Engineer: The target is a Roadblock/LAMTOR2 domain-containing protein from Nitrososphaerota: MEIITQQMAQRVKQADPYNQILHLDSTIRFVGRIKDRKLITFARKVSAAPLLDEELSNMVHYQASVKASWDEMFNEKLGKTNWMITSKEKVKLVTLFLDDGLLILSTEPDSEHDEIIQKIKNLNVKL

The starting design is a 64-residue minibinder: MTRKEFEERLEAVLEEAGLDEQQARDARVLLQFILRIYKDPEKIERNFEILVAQVRLLGRVARQ

Backbone model:
């Protein structure tokens, strides 16, 4: 009864994909993986001071995952959601959909989010 | 309205809507966020009404 394969074990030994994503573009401030409504892994740009304290950050991440989940009610008529973005005066919050969770980024408000999303897809890292 | 009264009203709506367990948990967490973030009773009530409307919509879609 072994569920874990050698392929999964090799993936664990790979380079840190969150830091790879963080450095794809100078406007990325934060990238994190949300699973089961919780931030489980993240990378943050050292020079980007957090805009929210831990409690508010947890609320933002939780709300993003609920919005993503509840939006699925429209999938039958509209198809699957490609990504979501909240563009605020001080930050863009970008949500990408993974097979088993979400990838959340925060970026500078003037970021080229479409280019960032494409760069992440092209990086083709396993998360 | 008190926290307990908001919680009781949400539970009644959840029972009517028939959401799955995760959806119901998410709704309860969102209520706690509303109560934690807002101090103005009028804003609390308005955001509560929005939450209730979303819960009811989820329930209608699930039944169709």
């Amino acid at each position: 009864m072994e569920i874990i394969t050698q392929q999964m074990a090799q993936r664990v030994k790979q380079a840190d994909p969150y830091n790879q994503i963080l450095h794809l573009d100078s406007t990325i401030r934060f990238v994190g993986r949300i699973k089961d409504r919780k931030l489980i892994t993240f990378a943050r740009k050292v020079s980007a001071a957090p805009l929210l304290d831990e409690e508010l950050s947890n609320m933002v991440h939780y709300q993003a995952s609920v919005k993503a989940s509840w939006d699925e009610m429209f999938n039958e008529k509209l198809g699957k959601t490609n990504w979501m973005i909240t563009s605020k005066e001080k930050v863009k919050l970008v949500t990408l959909f993974l097979d088993d969770g979400l990838l959340i980024l925060s970026t500078e408000p003037d970021s080229e989010h479409d280019e960032i999303i494409q760069k992440i897809k092209n990086l083709n890292v396993k998360l | 309205m008190t926290r307990k009264e908001f919680e009781e009203r949400l539970e009644a709506v959840l029972e009517e809507a028939g959401l799955d367990e995760q959806q119901a948990r998410d709704a309860r967490v969102l209520l706690q966020f509303i109560l934690r973030i807002y101090k103005d009773p009028e804003k609390i009530e308005r955001n509560f009404e929005i939450l209730v409307a979303q819960v009811r919509l989820l329930g209608r879609v699930a039944r169709q």

Where do they meet?

Analyst: Along a helical stretch of the target from Glu55 to Phe74, plus Arg37 in a loop. The binder's second helix covers target Met59, Tyr62 and Trp70, while its third reaches Trp70 and Met73. All structures and binding outcomes here are computed predictions, not measurements.

Engineer: Which direction does predicted binding move with D26R?

Analyst: Downward. Binder Asp26 forms a salt bridge with target Arg37, hydrogen-bonds to Tyr62 and rests against Val66 and Trp70. With arginine, the complex has no reliable placement. Putting a positive charge near Arg37 probably turns attraction into repulsion.

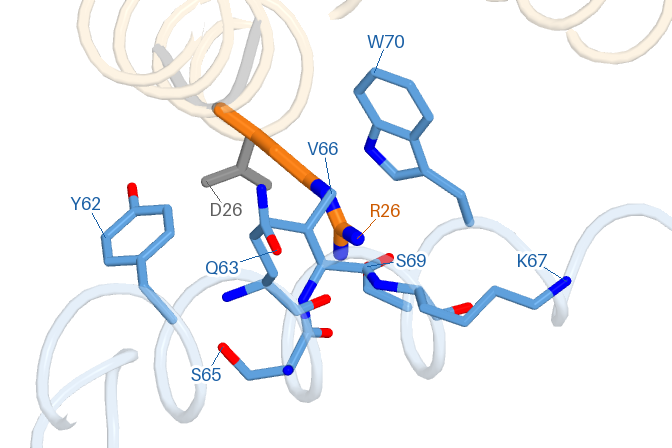
D26R laid onto the earlier pose near target Tyr62, Val66 and Trp70, with the old side chain gray, the new one orange and target residues blue. Each close-up shows one of several predicted models, with close polar atoms joined by dashes; the description keeps to bonds found in a majority of the models.

Engineer: Should I prioritize a candidate with A27F, V29I and F33L?

Analyst: No, predicted binding falls. In the running best, binder Ala27 meets target Trp70, Val29 meets Tyr62, and Phe33 spans Met59, Tyr62 and Gln63. The candidate's pose is uncertain. Crowding at 27 or losing the ring at 33 could contribute.

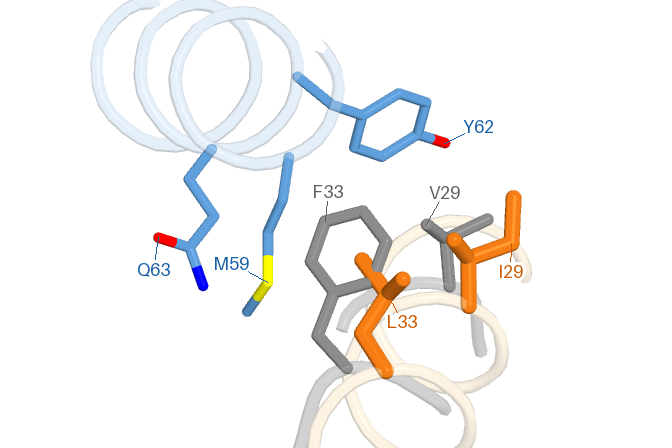
F33L and V29I beside target Met59, Tyr62 and Gln63.

Engineer: Is the Q23Y, F33D variant stronger or weaker than the running best?

Analyst: Weaker, as modelled, with no dependable pose. Binder Gln23 only grazes target Trp70. Aspartate at 33 would put a charge against greasy Met59, a plausible cost, though neither substitution is isolated.

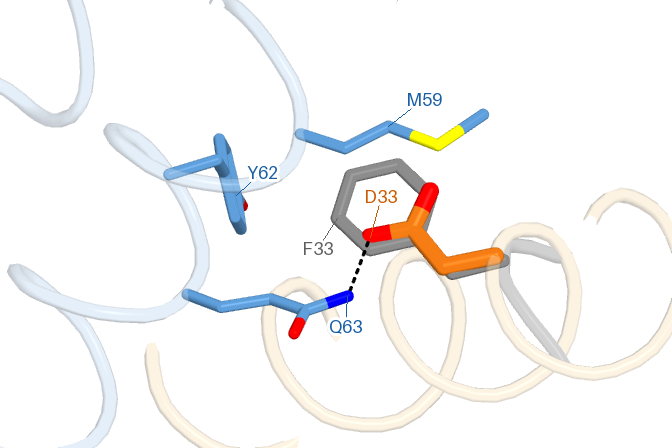
F33D beside target Met59, Tyr62 and Gln63.

Engineer: Does F33H disrupt association with the target?

Analyst: No, it is predicted to promote it. Histidine keeps a flat ring against target Met59 and Tyr62 and adds a hydrogen bond to Gln63, which binder Leu30 now touches too. A ring with polar nitrogens seems to suit this partly polar patch. This becomes the running best.

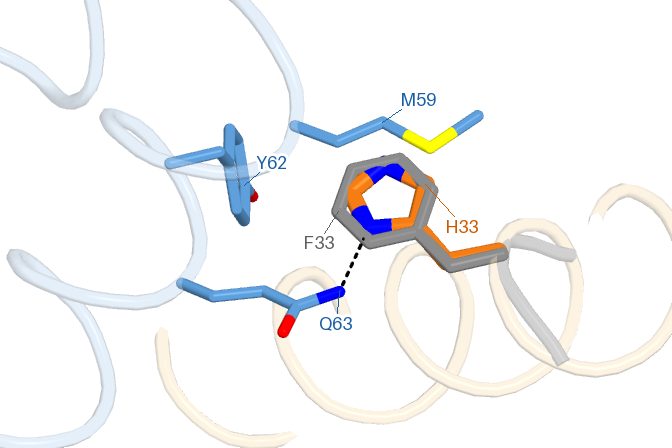
F33H beside target Met59, Tyr62 and Gln63.

Engineer: Which way does Q23D move binding?

Analyst: The prediction stays about flat. Aspartate turns a glancing contact with target Trp70 into a hydrogen bond, but at the interface's edge that may merely replace a bond to water. The running best keeps Gln23.

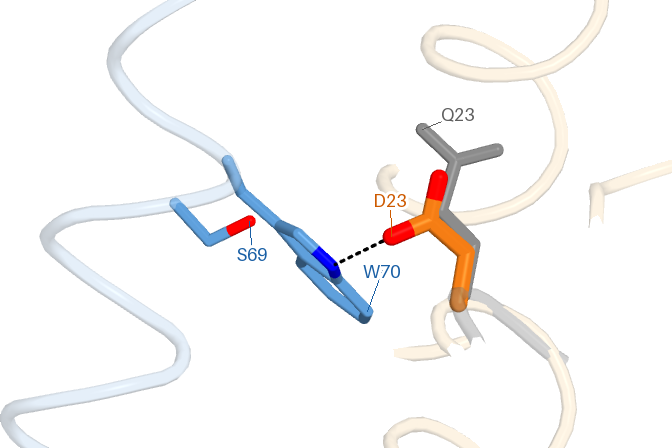
Q23D near target Ser69 and Trp70.

Engineer: Does a candidate with R25I, R36Y and Q54K deserve priority?

Analyst: Yes, predicted binding rises, and all three carry forward. Binder Tyr36 gives up arginine's salt bridge with target Glu55 and lies against Glu55 and Met59, perhaps covering them better. Position 25 still just brushes Tyr62, and 54 still leans on Trp70. The credit can't be divided.

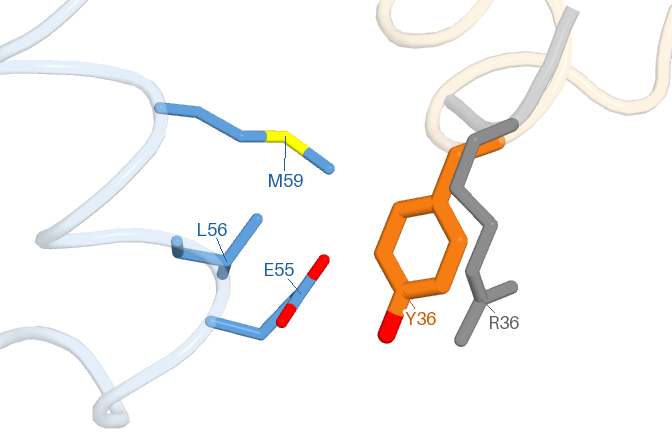
R36Y beside target Glu55, Leu56 and Met59.

Engineer: Is the Q22E, A27L, V29N, L30G variant stronger or weaker?

Analyst: Far weaker in the prediction, and its placement is unresolved. Binder Gln22 is peripheral, but Ala27, Val29 and Leu30 supply nonpolar contact with target Trp70 and Tyr62. Glycine removes Leu30's side chain and tends to loosen helices, while asparagine makes 29 polar. Either could hurt.

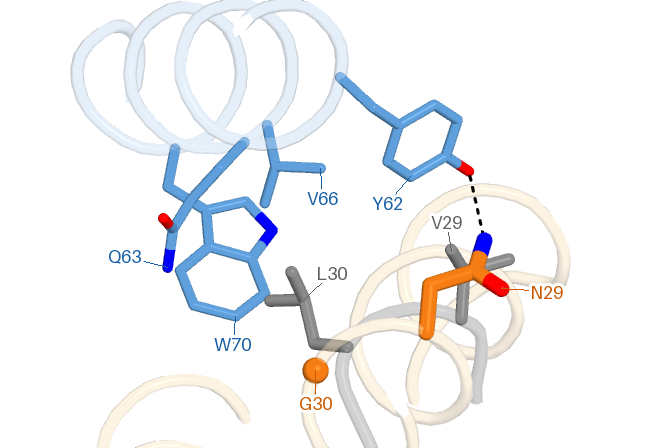
L30G and V29N near target Tyr62, Gln63, Val66 and Trp70.

Engineer: Do Q22Y, D26F, A27Y and I37K disrupt association?

Analyst: Yes, severely, by prediction; no convincing pose emerges. Phenylalanine cannot make binder Asp26's polar bonds, tyrosine adds bulk where Ala27 meets target Trp70, and lysine brings charge where Ile37 meets Met59. These possible costs can't be separated.

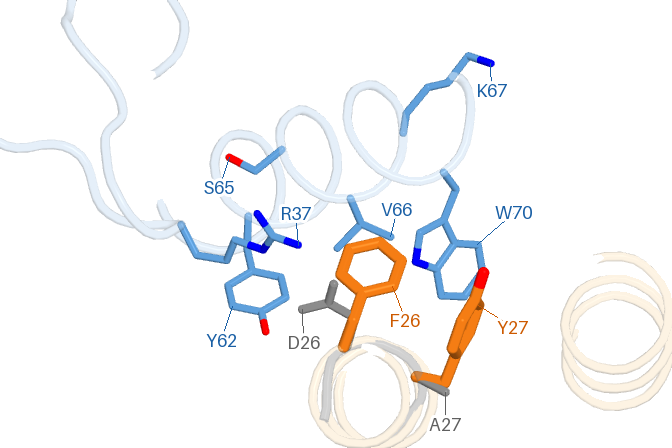
D26F and A27Y laid onto the earlier pose near target Arg37, Tyr62, Val66 and Trp70.

Engineer: Where does binding go with I25W, K54F and V61I?

Analyst: Sharply downward, as computed. The three positions keep their target partners: Tyr62 faintly, Trp70 and Met73. However, binder Asp26 and Ala27 lose Trp70, and Leu57 loses Met73. The added bulk may push neighboring side chains off the surface.

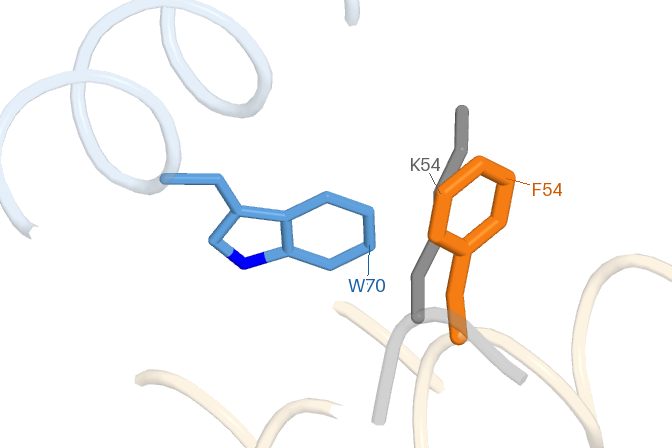
K54F beside target Trp70.

Engineer: Should I prioritize Q22M with Y36H and L57T?

Analyst: No, predicted binding falls steeply. Binder His36 keeps tyrosine's contacts and gains a hydrogen bond to target Glu55, yet Thr57 loses Leu57's hold on Met73, and Met22 no longer skims Tyr62. The lost nonpolar contact at 57 is one plausible cause.

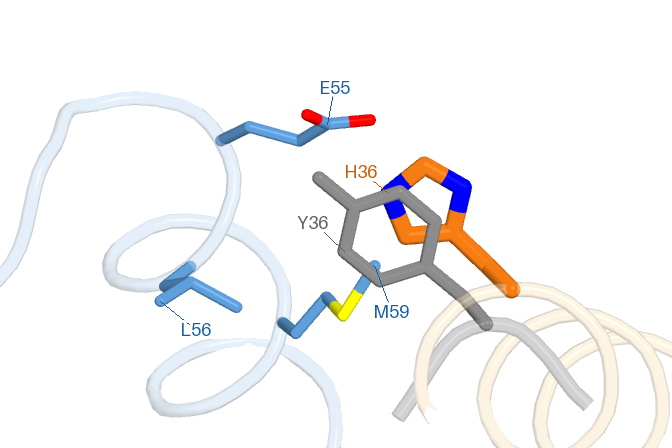
Y36H beside target Glu55, Leu56 and Met59.

Engineer: Is the Q23D, I50A variant stronger or weaker than the running best?

Analyst: Predicted stronger, so both are kept. Binder Asp23 again hydrogen-bonds to target Trp70, while position 50 has no lasting target contact before or after. Q23D alone made little difference earlier, which suggests a role for I50A or the changed background; the contacts don't settle it.

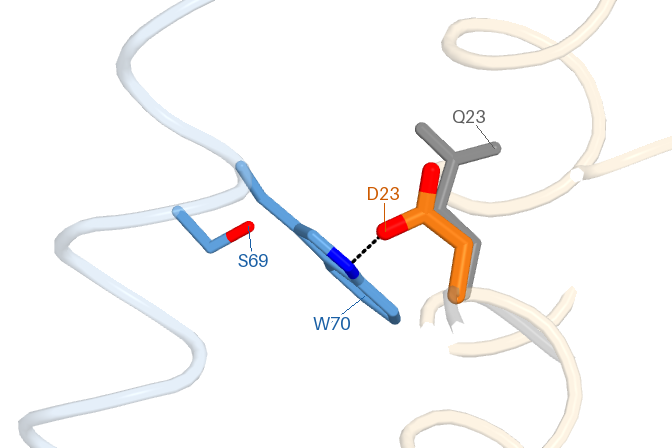
Q23D near target Ser69 and Trp70.

Engineer: Do R3K, D20S, F48L and V52I disrupt association?

Analyst: No, modelled association improves, and this becomes the running best. These binder positions lie in the first helix, a loop and the third helix, none in sustained contact with the target before or after. An effect on the binder's fold is possible, but the contacts offer no explanation.

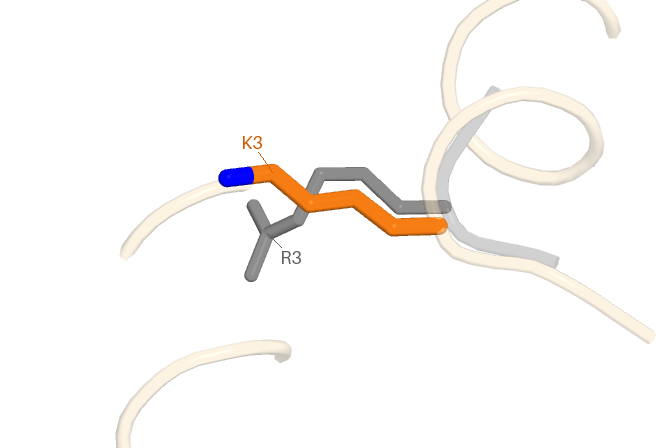
R3K, with no target residue close enough to be drawn.

Engineer: Which direction does binding move with I25R and H33F?

Analyst: Far downward, in the prediction. Both restore starting residues. Position 25 stays marginal to target Tyr62, but Phe33 retains only Met59, losing Tyr62 and the hydrogen bond to Gln63. That fits histidine's earlier advantage, although I25R may contribute.

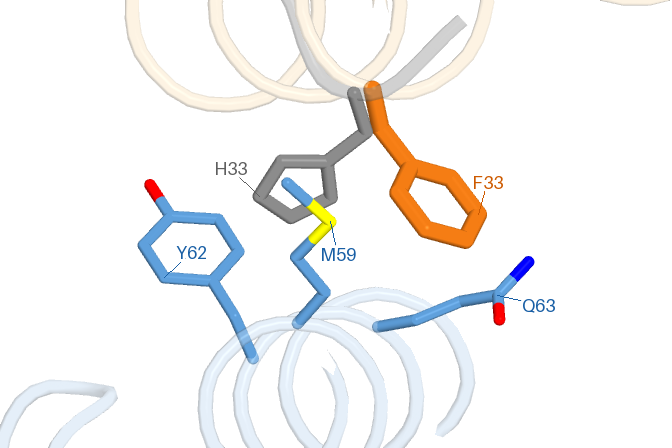
H33F beside target Met59, Tyr62 and Gln63.

Engineer: Should I prioritize Q22H, D26E, L30R and H33Y together?

Analyst: No, expected binding drops heavily, and the pose is doubtful. Glutamate keeps binder Asp26's charge but lengthens its reach, arginine places a charge where Leu30 meets target Trp70, and tyrosine is larger than His33. Any could upset the fit.

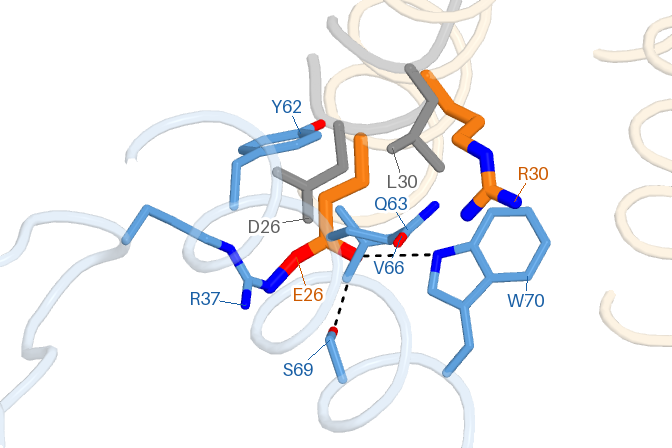
D26E and L30R near target Arg37, Tyr62, Gln63 and Trp70.

Engineer: Is the Q22G, L30F, L51I variant stronger or weaker?

Analyst: Much weaker by prediction, without a trustworthy pose. Binder Leu30 and Leu51 both touch target Trp70 in the running best. Their replacements remain hydrophobic, so shape may matter here, though glycine at 22 could also destabilize the helix.

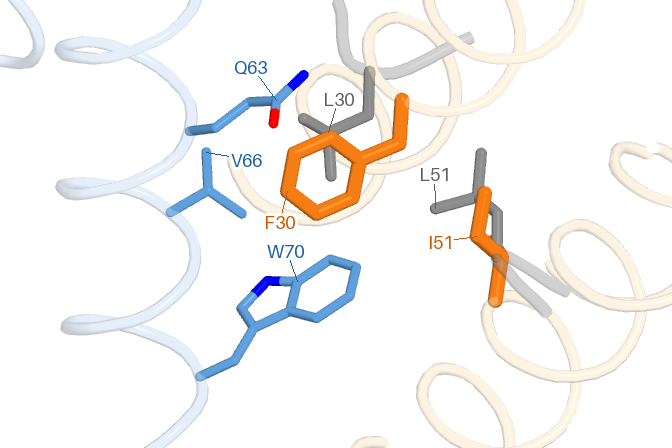
L30F and L51I near target Gln63, Val66 and Trp70.

Engineer: Do F6M and Y36R disrupt association?

Analyst: Yes, it is predicted to weaken. Binder Arg36 regains the salt bridge with target Glu55 and still touches Met59, while position 6 stays off the interface. Tyrosine's broad ring may be worth more than the charge pair, or F6M may disturb the fold.

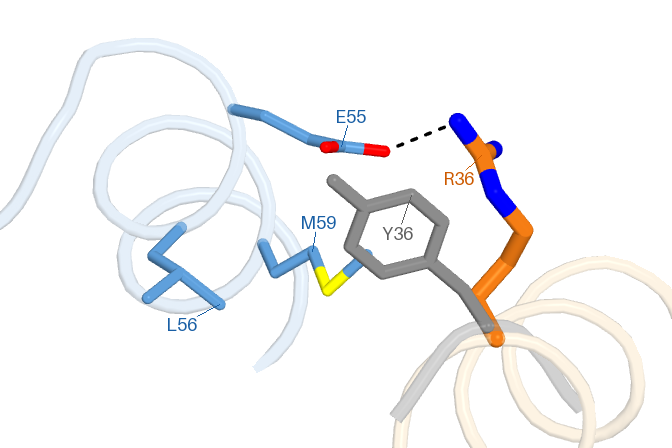
Y36R beside target Glu55, Leu56 and Met59.

Engineer: Which way does binding go with L30H, H33Y and L58K?

Analyst: Predicted binding falls a long way, and the binder's position is unclear. Binder Leu30 and Leu58 offer nonpolar surface to target Trp70, and Leu58 also to Met73. Polar replacements probably suit them poorly, while Tyr33 may not reproduce histidine's bond to Gln63.

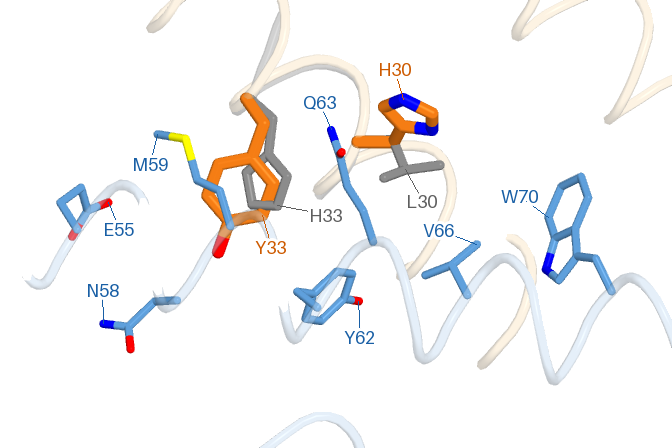
H33Y and L30H near target Met59, Tyr62, Gln63 and Trp70.

Engineer: Which design is best overall?

Analyst: The one combining F33H, R25I, R36Y, Q54K, Q23D, I50A, R3K, D20S, F48L and V52I. Its modelled interface is confident, and it is predicted to bind far better than the start: MTKKEFEERLEAVLEEAGLSEQDAIDARVLLQHILYIYKDPEKIERNLEALIAKVRLLGRVARQ

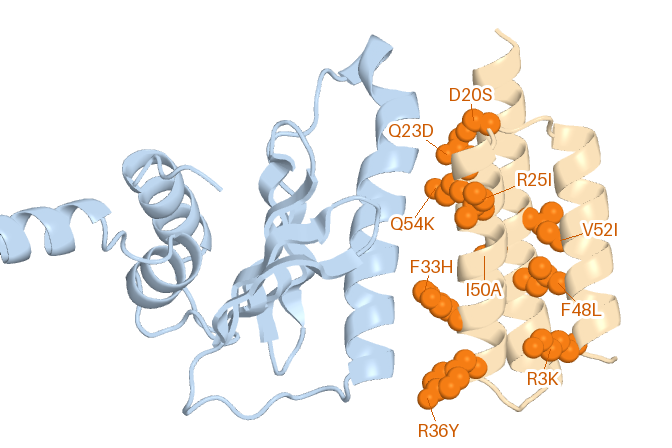
The final complex, with the target pale blue, the binder pale orange and side chains that differ from the start as orange spheres.

Engineer: What does this target want from a binder?

Analyst: The predictions favor a close nonpolar fit around target Trp70 and Met73, supplied by binder Ala27, Leu30, Leu51, Leu57, Leu58 and Val61, with Lys54 alongside. Binder Val29 and Ile37 extend that surface to target Tyr62 and Met59.

They also favor two polar anchors: a short acid at binder position 26 for target Arg37 and Tyr62, and histidine at 33 for Gln63. Tyrosine at 36 is preferred over Glu55 and Met59, though that evidence comes from grouped substitutions.

They argue against positive charge at 26 and, less certainly because the substitutions come together, against bulk at 27, replacing Leu30, or polar residues at 57 and 58. An added hydrogen bond or salt bridge does not by itself ensure better predicted binding.